Designing a minibinder against an Actinomycetota nucleotidyltransferase

The surface covered on this nucleotidyltransferase from Actinomycetota took in the start of the chain, the end of a helix and the proline-containing loop after it, a nearby strand with its turn, and part of a helix near the C-terminus. All structures and outcomes described here were computed, and none was measured in an experiment.

Target sequence: MIELDLPRLLAALHAGGVDYVVIGGIAAVFHGSPFPTEDLDITPEADQDNLERLAGALRGLNARIRTEGVPEGVPLPCDGASLAAAETWNLVTDAGDVDLSLRPSGTAGYPDLLRAAVATDLYDSPVLIASLGDVIRSKQAANRPKDQRILPTLRELLAQRPPPRPR

Starting binder sequence: MDELLKMFRFNLKQFEDYQEWLRSGGDDDDDGDDPEDTRKLFRLYRTFLDLLRELLRSQEKRVERDER

Modelled complex:
């Protein structure tokens, strides 16, 4: 099992010029979630040129398909056309696990997520982080047992509105 | 922002205490426990703690700059 090297993953995506939004557990942690996460979940822009740039970054990370029963992974046809052929890819890389979701449940994908995404820097890489509302929307639509466990906490975090602060 | 900083500090403290509990033996029974599973948990929490520390550092710098 390869430990998640988030700085390396983000640097590789940035160096490749990949357009993407961070979603899932990392995005939830950014918004205050107390739940640990094991992988990086992203939604790349579905444009063919962007997916080819993503494939380049993934080749540099030795990405393979993560599947049950095959702990070493299955070879990935790592090019933009192949990445476009499915909405979801579960990958293992030299820097840890990466999940690609072109259209996370309950969303229309990158342009939908981009509307409310938060721009920030993590480990000196500029990144877009899905809004807390969109993380909740996607987890609510997916409604997996792990999502059901997290959702009450995320909804509580969302219900906290930042009031205007007196000076 | 102040609420996010408080949340990051609280989460960081909780997981640091949990990590120290594991390092000091915790509730260590040998029934079904696998040392490799313990190492996997340490790797997961170390990465998570590093992320929390990065988020805390990054947001504190932004707040300090905005206040000055």
């Amino acid at each position: 099992m390869i430990e998640l090297d988030l700085p390396r993953l983000l640097a590789a995506l940035h160096a490749g010029g990949v357009d993407y939004v961070v979603i899932g557990g990392i995005a939830a942690v950014f918004h205050g979630s107390p739940f640990p996460t094991e992988d990086l979940d992203i939604t790349p822009e579905a444009d063919q040129d962007n997916l080819e740039r993503l494939a380049g970054a993934l080749r540099g990370l030795n990405a393979r398909i993560r599947t049950e029963g095959v702990p070493e992974g299955v070879p990935l046809p790592c090019d933009g056309a192949s990445l476009a052929a499915a909405e979801t890819w579960n990958l293992v890389t030299d820097a840890g696990d990466v999940d690609l979701s072109l259209r996370p449940s309950g969303t229309a994908g990158y342009p939908d997520l981009l509307r409310a995404a938060v721009a920030t820097d993590l480990y000196d890489s500029p990144v877009l982080i899905a809004s807390l509302g969109d993380v909740i929307r996607s987890k609510q639509a997916a409604n997996r047992p792990k999502d059901q466990r997290i959702l009450p906490t995320l909804r509580e975090l969302l219900a906290q509105r930042p009031p205007p602060r007196p000076r | 922002m102040d609420e996010l900083l408080k949340m990051f500090r609280f989460n960081l403290k909780q997981f640091e205490d949990y990590q120290e509990w594991l390092r000091s033996g915790g509730d260590d029974d040998d029934d079904g426990d696998d040392p490799e599973d313990t190492r996997k948990l340490f790797r997961l929490y170390r990465t998570f703690l590093d992320l929390l520390r990065e988020l805390l550092r990054s947001q504190e710098k932004r707040v300090e700059r905005d206040e000055r």

The 68-residue binder had two helices joined by a loop, and initially the model could not place it reliably on the target. Each candidate was made from the best design so far, called the parent, and compared with it. All mutations were in the binder.

The first candidate carried K61R, late in the second helix, where the lysine had no assignable partner. Compared with the parent, it showed essentially no change in predicted affinity. Trading one positive side chain for another left the placement uncertain, and the starting design remained the parent.

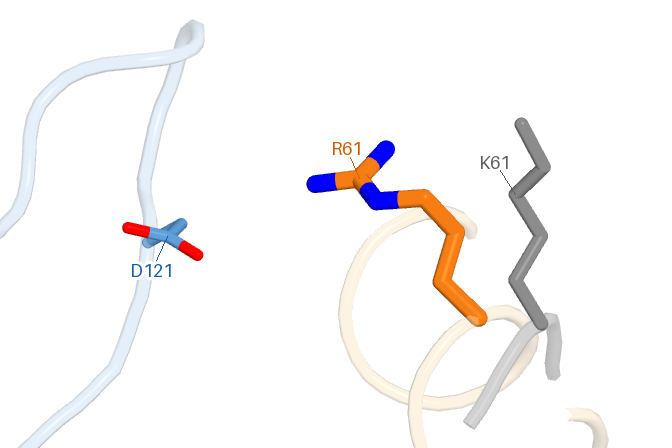
K61R near the target's Asp121, with the old side chain in gray, the new one in orange and target residues in blue. These views use one predicted model apiece and draw its polar contacts as dashes; only those that persist from model to model count as bonds in the text.

F8Y/E54T changed a residue in each helix, neither with known contacts. Predicted binding went up, and this became the parent. The binder now had a defined position: Tyr8 packed against the target's Phe30 and hydrogen-bonded to its backbone, while Thr54 rested on the target's Tyr123. The added hydroxyl may have anchored the first helix, and threonine may have suited an aromatic neighbour better than charged glutamate, but their contributions could not be separated.

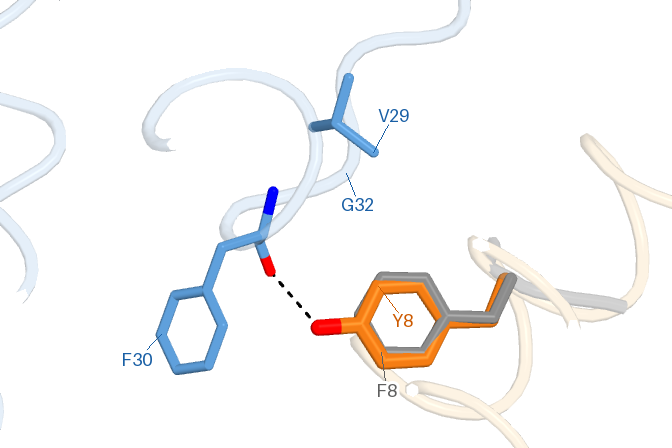
F8Y beside the target's Val29, Phe30 and Gly32.

F48H/R62E altered the second helix, where Phe48 lay against the target's Val29, Pro34, Phe35 and Pro36, and Arg62 hydrogen-bonded to the target's Thr120. The variant was predicted to bind far less tightly than the parent. It could no longer be placed reliably. A more polar ring on a hydrophobic patch, the charge reversal, or both could have been responsible.

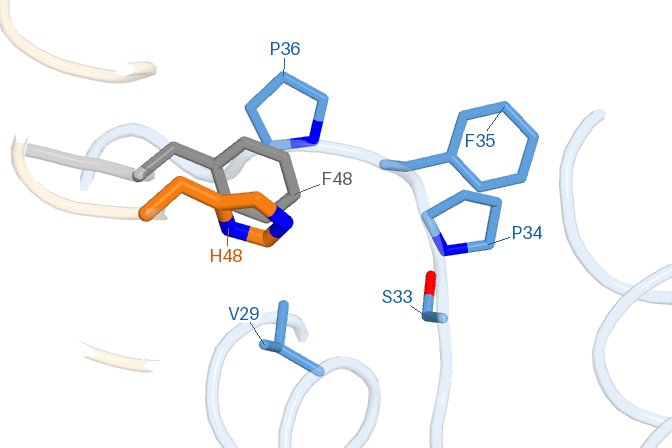
F48H with the target's Val29 and Ser33 through Pro36.

W21Y/S58T replaced a residue in each helix, neither in steady contact with the target. Introducing the pair brought a decline in predicted binding. The new residues found no lasting partners either, so the contacts offered no explanation.

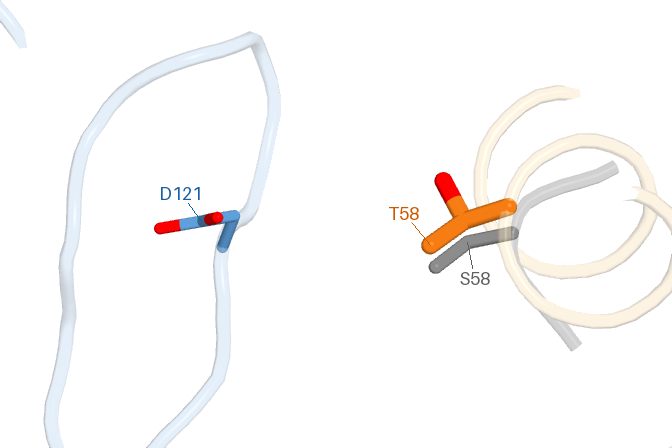
S58T near the target's Asp121.

Y45W enlarged a second-helix ring that packed on the target's Pro36. This candidate showed a large loss of predicted affinity. No dependable placement remained, suggesting that this parent accommodated the bulkier indole poorly or relied on the tyrosine hydroxyl.

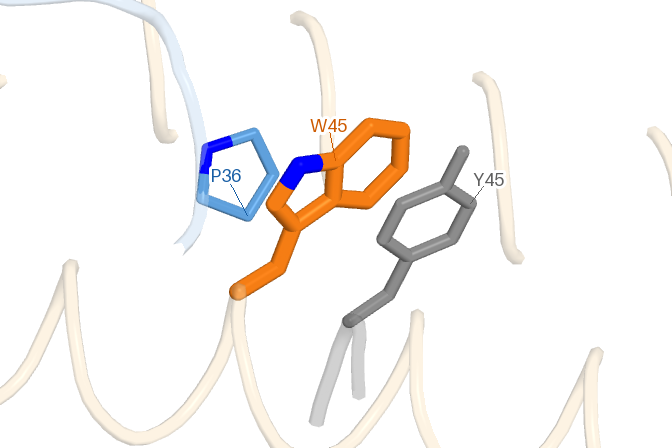
Y45W beside the target's Pro36.

D31G/S58T combined a change in the binder's loop with one in its second helix, both at residues without steady target contacts. Predicted binding went down. Gly31 touched nothing consistently, and Thr58 only grazed the target's Asp121. Threonine, being beta-branched, may have weakened the helix, or glycine may have loosened the loop.

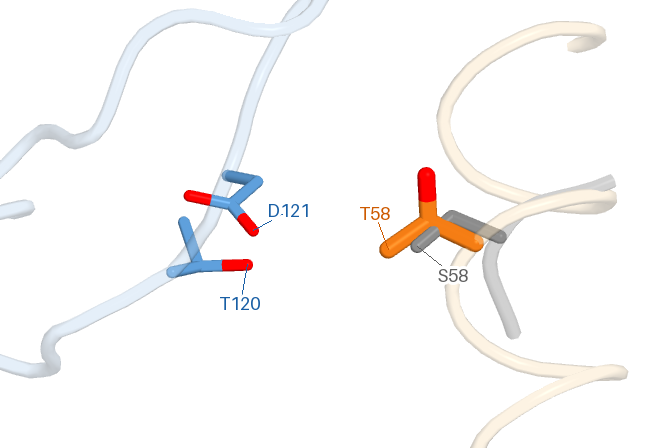
S58T with the target's Thr120 and Asp121.

R46A/F48L/D50S/L51M changed the middle of the second helix. Arg46 formed a salt bridge with the target's Glu3, Phe48 covered its Val29 and proline loop, and Asp50 hydrogen-bonded to its Tyr123. Leu51 packed on the target's Val29 and Leu122, with a backbone hydrogen bond to Tyr123. The modelled complex was much weaker than the parent's. Its geometry became uncertain, plausibly because polar anchors and hydrophobic packing were disturbed together.

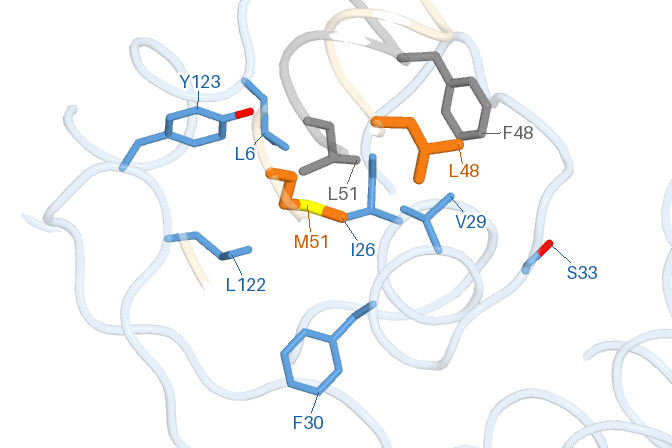
L51M and F48L among target residues including Val29, Phe30, Leu122 and Tyr123.

L4F/L51A/L55M replaced three leucines. Leu4 touched the target's His31, Leu51 its Val29 and Leu122, and Leu55 its Val29 and Phe30. The result was a steep decline in predicted binding. The binder had no settled position. Alanine would probably leave a hollow in the hydrophobic contact, although the other mutations may have contributed.

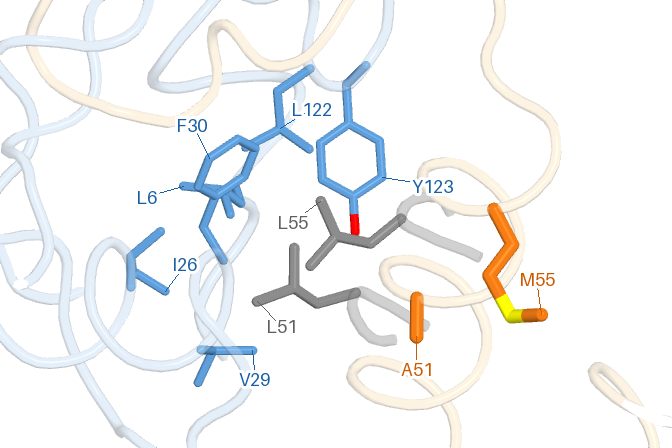
L51A and L55M laid onto the parent's pose, near target residues including Val29, Phe30 and Leu122.

N11L changed a first-helix asparagine that hydrogen-bonded to the backbone of the target's Gly32 and Ser33 and packed on its Pro34. Predicted affinity fell far below the parent's. The model could not place this variant with confidence. Leucine is similar in size but its side chain cannot hydrogen-bond, so the amide probably helped fix the binder to this loop.

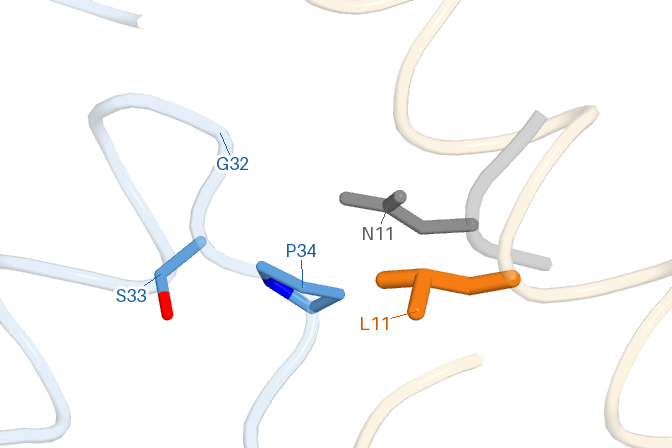
N11L laid onto the parent's pose, beside the target's Gly32, Ser33 and Pro34.

S58T/R62E altered a serine with no steady partner and the arginine bonded to the target's Thr120. Predicted binding dropped. Thr58 brushed the target's Asp121, and Glu62 put a negative charge near that same acid. Repulsion was a likely contributor, though every candidate containing S58T had fared worse.

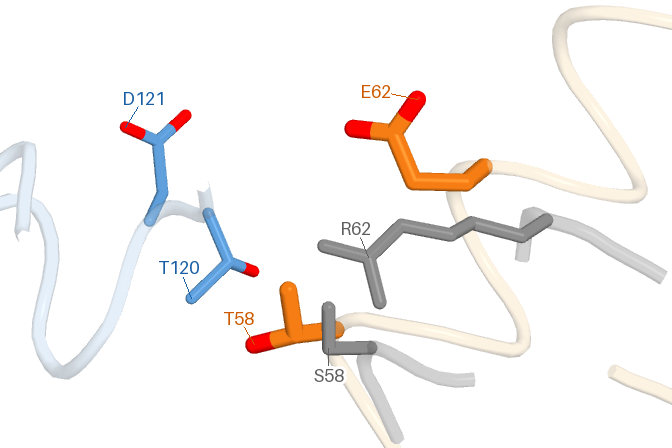
R62E and S58T with the target's Thr120 and Asp121.

Y8D/F48M/T54S changed the binder's contacts with the target's Phe30, its Val29 and proline loop, and its Tyr123, respectively. The variant was expected to bind far more weakly than the parent. No clear binding mode survived. Removing two rings and a methyl group presumably stripped away too much packing.

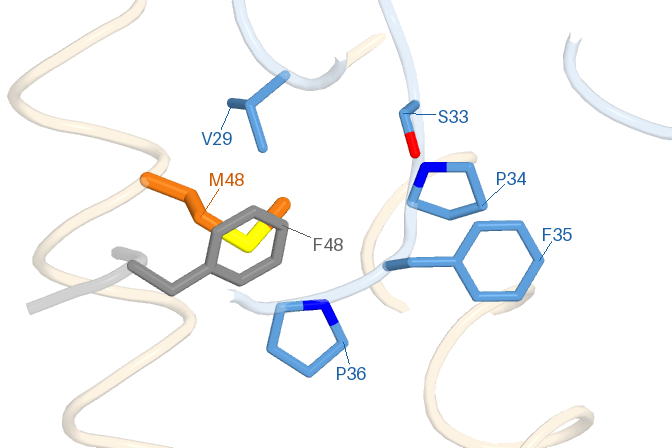
F48M with the target's Val29 and Ser33 through Pro36.

L4M/G26V/F48H replaced the leucine on the target's His31, a first-helix glycine without steady contacts, and the phenylalanine over the target's Val29 and proline loop. Together they improved predicted binding, giving a new parent. Met4 still lay on His31, Val26 found no partner, and His48 kept Val29 and Pro36. The binder's Met7 gained packing on the target's Gly32, while its Asn11 lost the bond to Ser33. The first helix may have settled differently. No mutation could be credited alone, but histidine at 48 was evidently tolerated in this company, unlike alongside R62E.

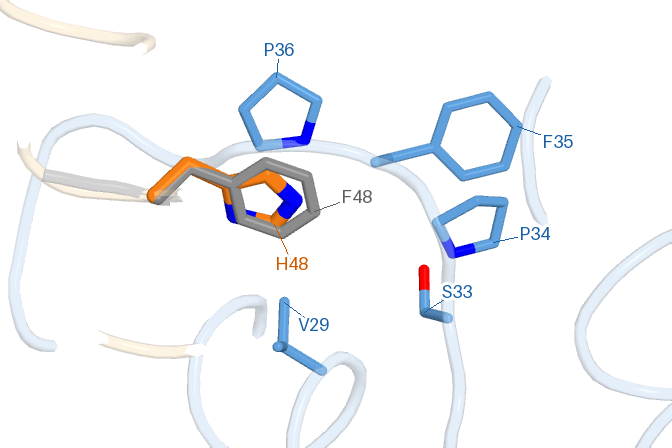
F48H with the target's Val29 and Ser33 through Pro36.

F15T replaced a first-helix ring that packed on the target's Pro36. The binder gained predicted affinity and became the parent. Thr15 made no steady target contact, so the gain did not come from a new interaction of its own. Perhaps removing the ring relieved crowding around Pro36, which the second helix also covered.

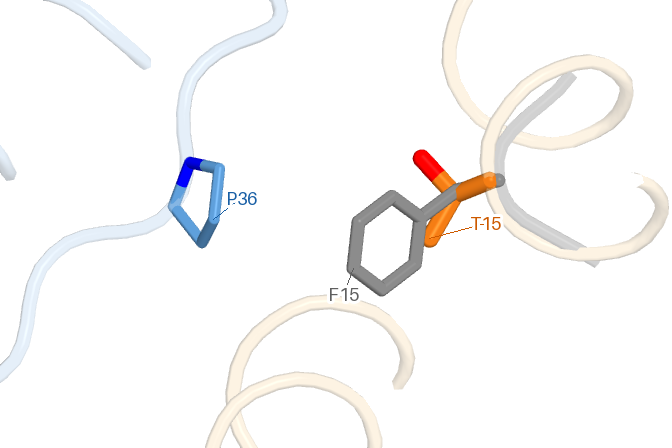
F15T near the target's Pro36.

In N11Q/L44G/Y45V/T47V, the asparagine had bonded to the target's Gly32 backbone and touched Pro34. Leu44 had covered the target's Pro36, Thr37 and Glu38, Tyr45 its Pro36, and Thr47 had hydrogen-bonded to its Glu3 and packed on its Leu4. Predicted binding went down. Gln11 retained only packing on Pro34, Gly44 scarcely reached Pro36, Val45 lost contact, and Val47 packed without a hydrogen bond. The binder's His48 also lost a bond that it had by then formed to the target's Pro34 backbone. These losses probably added up.

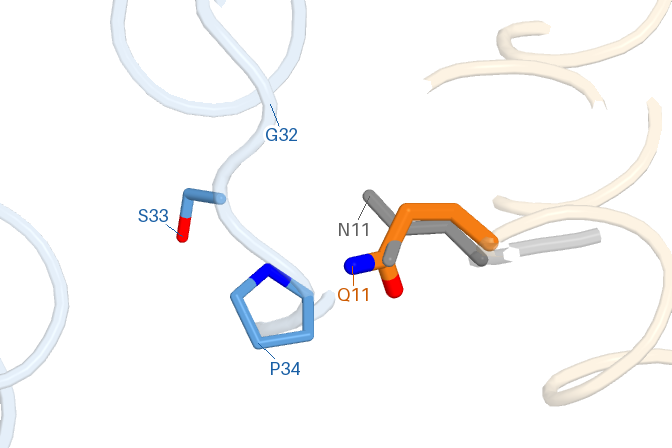
N11Q beside the target's Gly32, Ser33 and Pro34.

R62Y replaced the arginine hydrogen-bonded to the target's Thr120. The modelled complex was far weaker than the parent's. Tyr62 made no steady contact. Together with the glutamate variants, this suggested that a long, positive side chain suited the neighbourhood of the target's Thr120 and Asp121.

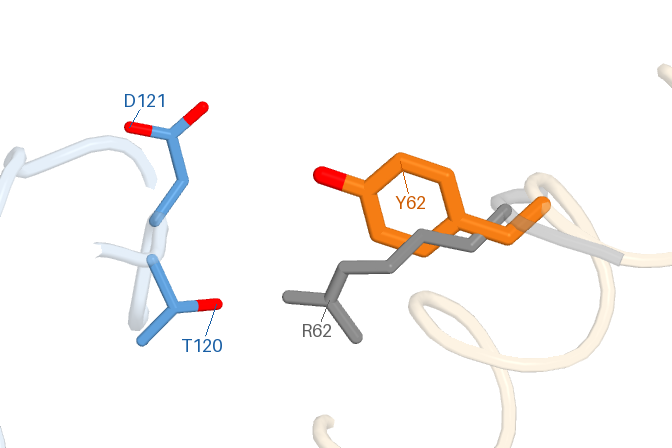
R62Y with the target's Thr120 and Asp121.

K6E/Q19V/G32D/Q59R was spread across both binder helices and the loop, all at positions without steady target contacts. It brought an improvement in predicted binding and was carried forward. None of the new residues engaged the target consistently either. An effect on the binder's fold or charge distribution was possible, but the contacts did not explain the gain.

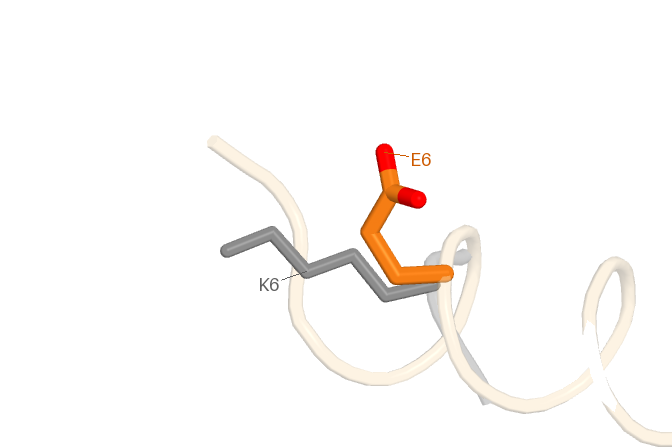
K6E, with no target residue close enough to be drawn.

Y45W/T47I changed the tyrosine on the target's Pro36 and the threonine that bonded to its Glu3 and touched its Leu4. The candidate lost predicted affinity relative to the parent. Trp45 still packed on Pro36, so tryptophan could fit in this background. Ile47 touched Glu3 and Leu4 without hydrogen-bonding, and the binder's Asp50 lost its backbone bond to the target's Tyr123. As with valine earlier, the missing hydroxyl at 47 may have mattered, though Y45W had also been unfavourable alone.

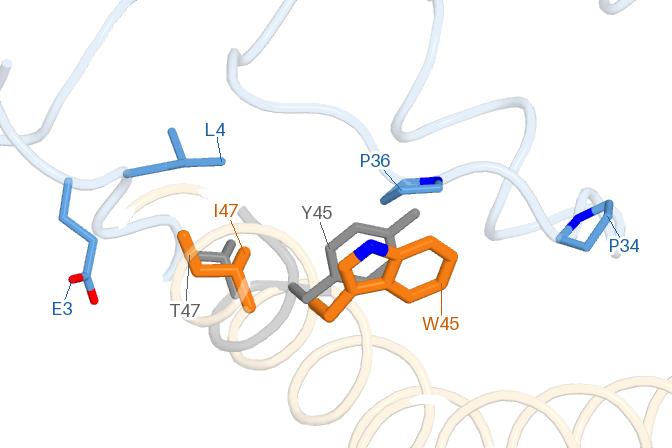
T47I and Y45W with the target's Glu3, Leu4, Pro34 and Pro36.

Y8M/N11Y/H48M/T54V replaced Tyr8, Asn11 and His48, which bonded to the target's backbone at Phe30, Gly32 and Pro34, respectively, along with Thr54, which packed on the target's Tyr123. Predicted binding fell sharply. The placement became unreliable, probably because the methionines could not reproduce those bonds and tyrosine was too long to stand in for asparagine.

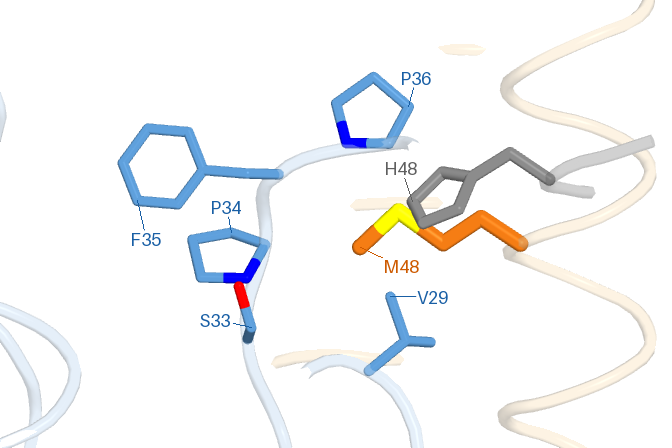
H48M with the target's Val29 and Ser33 through Pro36.

The best design overall therefore combined F8Y/E54T, L4M/G26V/F48H, F15T and K6E/Q19V/G32D/Q59R. It was predicted to bind far better than the starting design, with a confidently modelled interface.

Final binder sequence: MDEMLEMYRFNLKQTEDYVEWLRSGVDDDDDDDDPEDTRKLFRLYRTHLDLLRTLLRSREKRVERDER

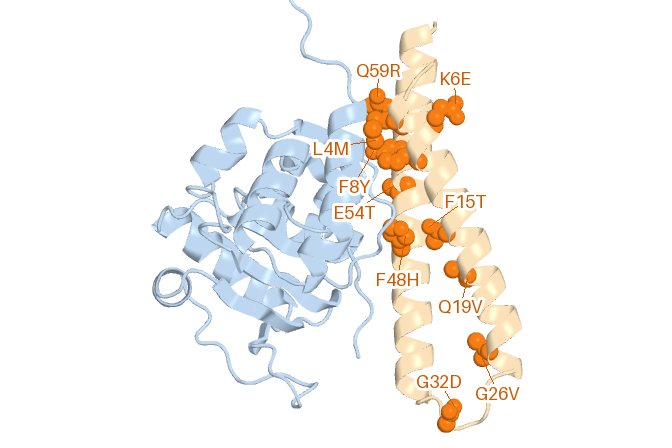
The whole final complex, with the target in pale blue, the binder in pale orange and side chains that differ from the start as orange spheres.

The predictions favoured a binder that hydrogen-bonded to the target's exposed backbone, using tyrosine at 8 for Phe30, asparagine at 11 for Gly32 and histidine at 48 for Pro34. Around these they favoured hydrophobic packing: leucines at 51 and 55 over the target's Val29, Phe30 and Leu122, Leu44 and Tyr45 on its Pro36, and methionines at 4 and 7 by its His31 and Gly32. The target's Glu3 was met by a positive arginine at 46 and a threonine hydroxyl at 47, and its Tyr123 by the binder's Asp50 and Thr54. Many of these preferences rested on grouped mutations.

Single mutations gave the clearest evidence. The predictions favoured threonine over phenylalanine at 15, and arginine over tyrosine at 62, even though Arg62 was not among the final design's steady contacts. They argued against leucine at 11 and tryptophan at 45 and, less directly, against threonine at 58, an acid near the target's Asp121, and shrinking the central leucines.